Side-chain edits in a minibinder against a Qipengyuania CAP domain protein

Target, a CAP domain-containing protein from Qipengyuania: MSDRQASHILALHNREREALGLPKLKWNRALEREAKQWGHELASMGRLQHADNAVRNGTGENLWMGTAGQWPVETMVNMFIDEKRHYRHGNFPEISRTGRWADVAHYTQVIWRDTQEVGCSVVNDHGWDVLVCRYWPAGNVWGRKAY

Starting binder, 94 residues: SLAPLYKILDRVDKFLDNYDESKIEELKDFIVKQLKKAGIDEKKIEKAVKEVVKILLKGHEKGKEANVIFQLIKQVIFLAAGRPVTMAPSNEKQ

A model of the two together, with the target as the first chain:
């Protein structure tokens, strides 16, 4: 993934975090490489699936998939961030006005205060574009607030 | 319009609540009808329906929870319609 795309993805995360007074995330190249590997697996399968907890080793994960060549990376990341329209502040998983934590859980990972690092990759393979983002330490911890 | 896709999801949900393998052909015909209404081309419809049936049969055979089977089918239907999908994690343990 190009340095320009990496910087753009990072800037989208940090713009939202700064608006909330949260520390900026730093980019992690190892997380990026792991995200790339998983993204190719997902593209090969033609569907989304979270990597096993043992493989993720304490990292969080946001996933996006769509038809290859149809979507800019900004749209992909904004599909995580736009979940904020349903967000209510509180202890995870009681963080959605809809009553369903999954409706906002990509967003709460983006704004998770204790998360320090992010690494993402967009892969183009098997007719799909797949965005994988890995976060360390993992957010969305049950019983805790995002910030 | 996404209305045909949500009609498919409603019917799949009902099928999973009262699973009856003898009704799979009727379900397939309904899904085909709705994907055609959504303007999806015939090759994509055939591929999607084949995958949906595979998920239903294999998921039931392996005793997968209805919710898991439903989410897999939802991805297939929405991707076939050219819609992107996301998947949120659960981190019940730190």
């Amino acid at each position: 993934m190009s340095d320009r795309q990496a910087s753009h993805i990072l800037a989208l995360h940090n713009r939202e975090r700064e608006a909330l007074g949260l520390p900026k995330l730093k980019w992690n190249r190892a997380l990026e490489r792991e995200a790339k590997q998983w993204g190719h697996e997902l593209a090969s399968m033609g569907r989304l699936q979270h990597a096993d907890n043992a493989v993720r080793n304490g990292t969080g994960e946001n996933l996006w998939m769509g038809t290859a060549g149809q979507w800019p990376v900004e749209t992909m990341v904004n599909m995580f961030i736009d979940e904020k329209r349903h967000y209510r502040h509180g202890n995870f998983p009681e963080i959605s006005r809809t009553g369903r934590w999954a409706d906002v859980a990509h967003y709460t990972q983006v704004i998770w205060r204790d998360t320090q690092e992010v690494g993402c990759s967009v892969v183009n393979d098997h007719g799909w574009d797949v965005l994988v983002c890995r976060y360390w330490p993992a957010g969305n911890v049950w019983g805790r607030k995002a910030y | 319009s996404l209305a045909p896709l949500y009609k498919i999801l409603d019917r799949v949900d009902k099928f999973l609540d009262n699973y009856d393998e003898s009704k799979i052909e009727e379900l397939k015909d309904f899904i085909v009808k709705q994907l055609k209404k959504a303007g999806i081309d015939e090759k994509k419809i055939e591929k999607a329906v084949k995958e949906v049936v595979k998920i239903l049969l294999k998921g039931h055979e392996k005793g997968k929870e209805a919710n898991v089977i439903f989410q897999l089918i939802k991805q297939v239907i929405f991707l076939a319609a050219g819609r992107p999908v996301t998947m949120a994690p659960s981190n019940e343990k730190q």

The binder lays a short strand, around positions 85 to 89, across target Leu48, His50, Glu61, Trp64, Met65 and His106. Its fourth helix and C-terminal tail flank this strand. All structures and outcomes here come from computation, not from an assay. Each design edits the current lead, initially the starting binder, and is compared with it.

Met87His with Glu92Met is predicted to be neutral. In the strand, His87 keeps methionine's packing on target Leu48 and His50 and adds Gln49 and Leu63, but loses a backbone hydrogen bond to His50. In the tail, Met92 trades packing on target Trp142 for Ala138 and Val141, and gains backbone bonds. Gains and losses may cancel, and the lead stays.

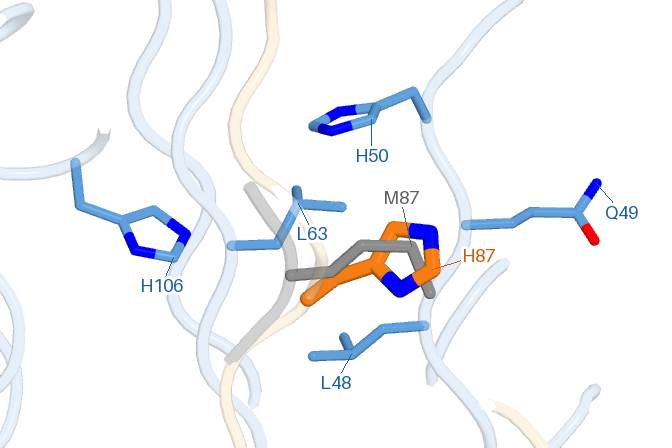
Met87His near target Leu48, His50 and Leu63, with the old side chain gray, the new one orange and target residues blue. In every panel, a dashed line is a polar contact in that particular model; the description keeps to bonds found in a majority of the models.

The Val85Pro and Gln94Arg variant will presumably bind far more weakly, and it has no reliable modelled placement. Val85 packed on target Leu48 and paired with the Met65 backbone, whereas terminal Gln94 had no lasting contact. Proline lacks an amide hydrogen, so disrupted strand pairing is the likelier cause.

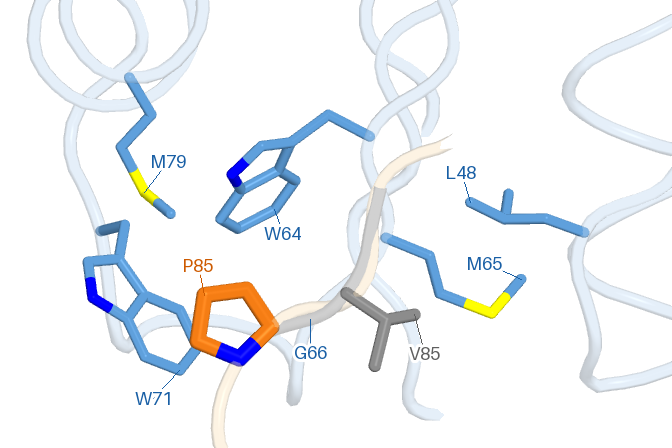
Val85Pro near target Leu48, Trp64 and Met65.

With Leu79Tyr and Glu92Val, predicted binding holds steady. On the fourth helix, Tyr79 keeps leucine's contact with target Trp128 but loses Met65, while Val92 only grazes the Trp142 loop. New hydrogen bonds from binder Asn67 to the target's Trp101 and Ala102 backbone may compensate. Neither edit is kept.

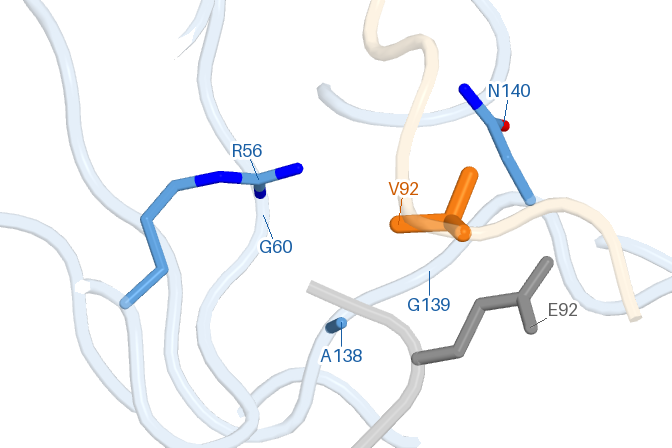
Glu92Val near target Arg56, Ala138 and Asn140, with the old binder laid onto the new pose.

Together, Pro84Met, Thr86Ser and Ala88Pro strongly disfavor predicted binding, leaving the binder's position uncertain. Pro84 sat against target Trp64, Trp71 and Met79, Thr86 against Trp64, Met79, Phe80 and His106, and the Ala88 backbone bonded to His50 and His106. Lost rigidity at 84, a missing methyl at 86 or a constrained backbone at 88 could each be responsible.

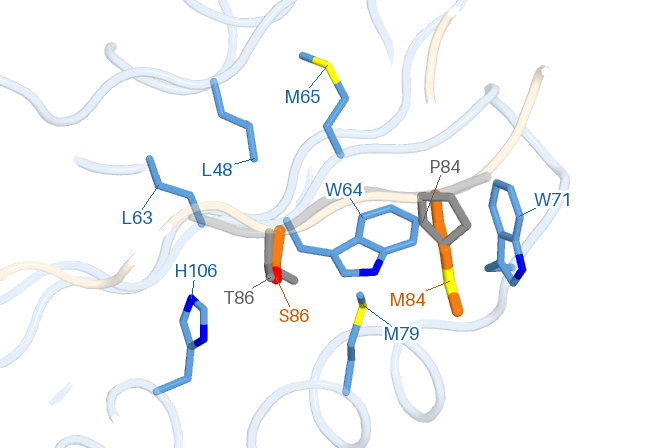
Thr86Ser and Pro84Met near target Trp64, Trp71, Met79 and His106.

For Thr86Met with Ala88Leu, binding probably persists unchanged. Met86 gives up target Trp64 but still covers Met79, Phe80 and His106. Leu88 retains only its backbone bond to target His50, while binder Pro89 settles against Trp101, Ala102 and Ala105. The strand seems to accommodate these larger nonpolar groups without benefit, and the lead stands.

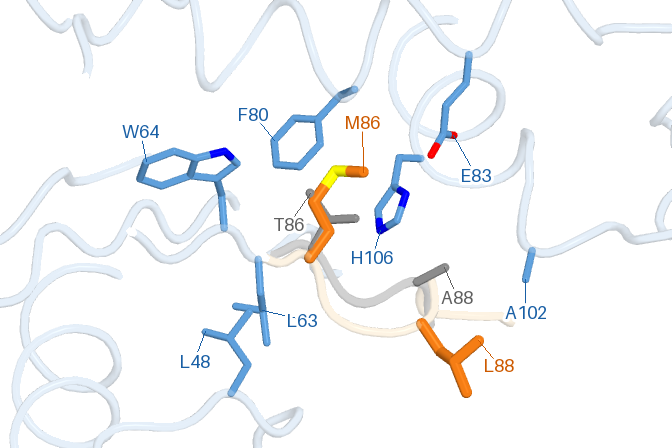
Thr86Met and Ala88Leu near target Trp64, Phe80 and His106.

With Pro84Tyr and Pro89Lys applied, binding is presumably much reduced, and no dependable complex emerges. Pro84 had filled the target's tryptophan patch, and Pro89 had rested on His50 and Glu61. Either larger replacement may fit poorly, though this second setback involving Pro84 suggests that its compact ring matters.

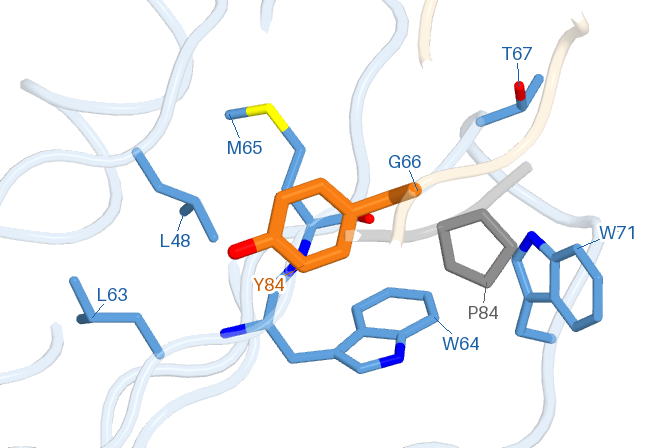
Pro84Tyr near target Trp64, Met65 and Trp71, with the variant laid onto the earlier design's pose.

The computed call on Gln75Ile with Val85Asn is strongly unfavorable, again without a well-defined pose. Both original residues packed on target Leu48, and Gln75, on the fourth helix, also bonded to its backbone. Isoleucine cannot supply that side-chain bond, and asparagine puts a polar group on a nonpolar surface. Either could explain the result.

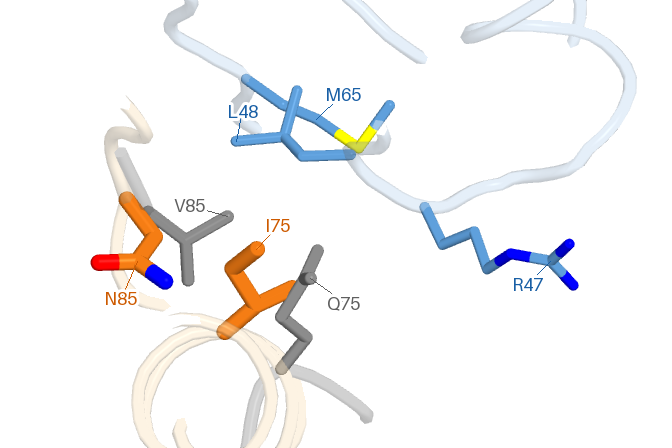
Val85Asn and Gln75Ile near target Arg47, Leu48 and Met65.

The Asn67Gly, Pro89Ser and Asn91Thr variant is expected to bind more strongly. Binder position 67 has no stable contact before or after. Where proline only packed, Ser89 hydrogen-bonds to the target's Glu61 backbone, Asn62 and Asn140. Thr91 exchanges a bond to target Gly139 for one to Trp142 and packs on Phe92, Trp101 and Asn140. Binder Glu51 also gains a salt bridge to target Arg47. The richer polar network plausibly helps, although no edit is isolated, and all three enter the new lead.

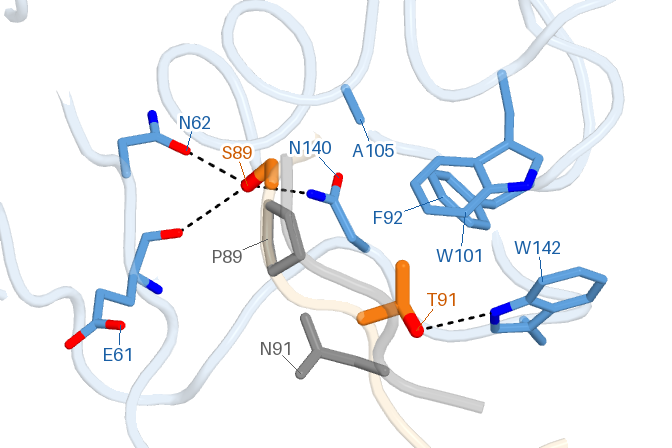
Pro89Ser and Asn91Thr near target Glu61, Asn62, Trp101, Asn140 and Trp142.

With Glu51Lys and Gln75Lys, predicted binding deteriorates sharply. Glu51, on the third helix, loses its salt bridge to target Arg47, and Gln75 loses its hold on Leu48. Neither lysine finds a lasting partner, perhaps because both bring positive charge toward that arginine. The pair is discarded.

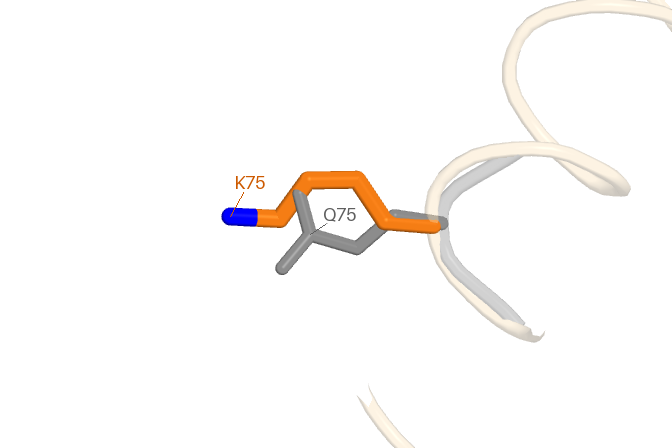
Gln75Lys, with the old binder laid onto the new pose and no target residue close enough to draw.

Applied to the current lead, Lys47Arg with Ser90Gly strongly favors predicted binding. On the third helix, binder Lys47 only brushed target His126, and its replacement makes no persistent contact. Gly90 gives up serine's bonds to target His50, Glu61 and Asn140, but the pose shifts and Ser89 now makes them. The Glu51 salt bridge disappears, while Asp10 and Asp13 on the binder's first helix form new ones with target Arg100. Glycine's flexibility may permit this reseating, though the arginine's share is unknown. Both edits carry forward.

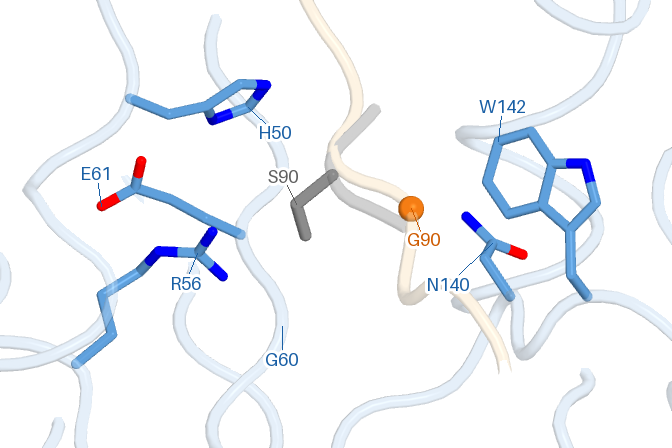
Ser90Gly near target His50, Glu61, Asn140 and Trp142.

For Asp13Leu with Ser89Ala, binding probably deteriorates substantially. Leu13 still packs on target Arg100 but cannot form the salt bridge. Ala89 keeps its main-chain bonds yet loses its packing on target Glu61 and the hydroxyl bond to that residue's backbone. Both lost polar interactions may contribute, and the lead is retained.

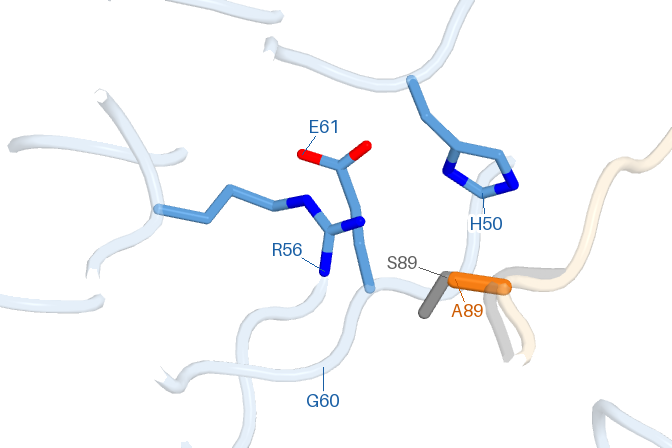
Ser89Ala near target His50, Gly60 and Glu61.

With Val85Ile and Met87Tyr applied, binding is presumably reduced. Ile85 reproduces valine's contacts, and Tyr87 adds target Gln49 to methionine's. However, binder Gln75 and Leu79 lose packing on the target's Arg47–Leu48 loop, suggesting that the added bulk displaces the neighboring helix. Neither edit is adopted.

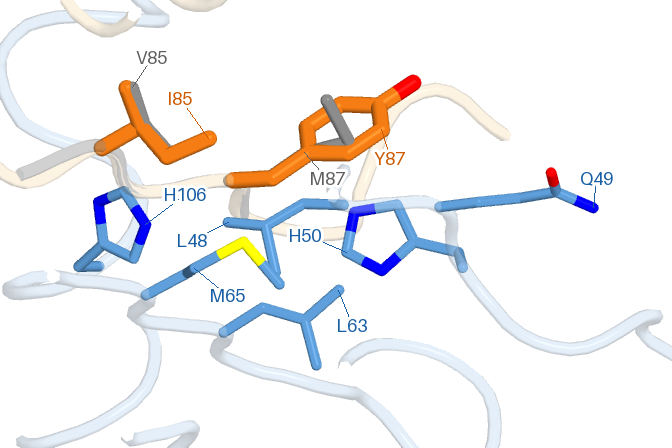
Met87Tyr and Val85Ile near target Leu48, Gln49, His50 and Met65.

Phe70Tyr with Val85Met receives a neutral prediction. On the fourth helix, Tyr70 keeps packing on target Arg100 and Ala102 and adds hydrogen bonds to Arg100 and Asp103. Met85 preserves the strand pairing and reaches target Trp128. Lost packing at binder positions 79, 86 and 91 may offset these gains, and the lead is unchanged.

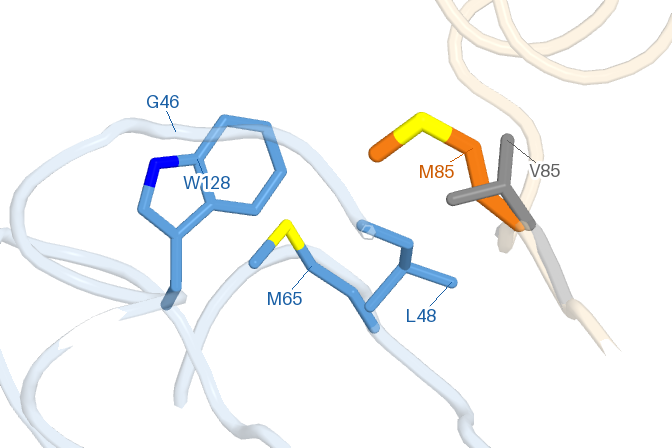
Val85Met near target Leu48, Met65 and Trp128.

The Asp10Val, Asp13Leu and Val85Ile variant will presumably bind much more weakly. Ile85 again matches valine's contacts, but positions 10 and 13 both disengage from target Arg100, and binder Glu65 releases Trp101 and Trp142. Removing the acidic pair is the most plausible cause, and the design is dropped.

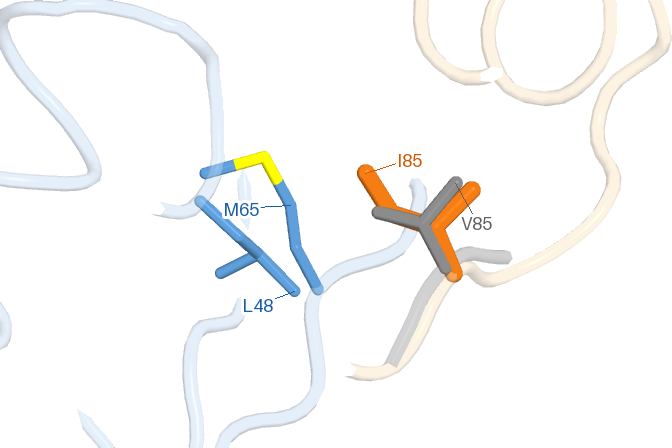
Val85Ile near target Leu48 and Met65.

With Glu65Lys, Phe70Tyr and Met87Ser, modelled binding declines. In a binder loop, Lys65 keeps target Trp142 but loses glutamate's hydrogen bond and packing with Trp101, and the Asp10 salt bridge also goes. Tyr70 repeats its added bonds. Ser87 keeps methionine's partners and bonds to target His50, but offers less nonpolar surface. Because Tyr70 appeared in a neutral design, the charge reversal and smaller side chain are likelier causes.

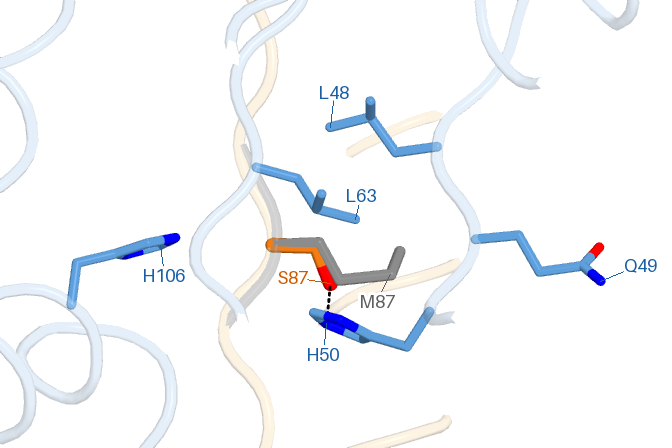
Met87Ser near target Leu48, His50 and Leu63.

The best design overall carries Lys47Arg, Asn67Gly, Pro89Ser, Ser90Gly and Asn91Thr. It has a confidently modelled interface and is predicted to bind far better than the starting binder.

Final binder: SLAPLYKILDRVDKFLDNYDESKIEELKDFIVKQLKKAGIDEKKIERAVKEVVKILLKGHEKGKEAGVIFQLIKQVIFLAAGRPVTMASGTEKQ

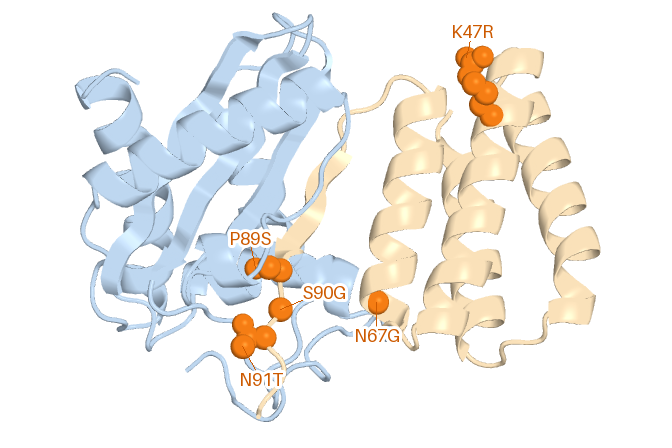
The final complex, with the target pale blue, the binder pale orange and side chains that differ from the start as orange spheres.

Because every design combines edits, preferences at single positions remain inferences. The predictions favor a binder strand that pairs with the backbone of target Met65, Leu63 and Glu61. Along it, they favor compact Pro84 against target Trp64 and Trp71, nonpolar valine or methionine at 85, and methionine at 87 over Leu48 and His50. Thr86 and Ala88 meet target His106 and seem to tolerate larger nonpolar groups, at least in the starting pose. A small hydroxyl at 89, flexible Gly90 and Thr91 suit the target's Glu61 and Asn140–Trp142 region.

Beyond the strand, the predictions favor acidic binder residues at 10 and 13 facing target Arg100, Glu65 at Trp101, an aromatic ring at 70, and Gln75 bonded to the Leu48 backbone. They disfavor designs that remove those acids, replace Pro84 or Gln75, put proline at 85 or 88 or asparagine at 85, or crowd positions 85 and 87 together.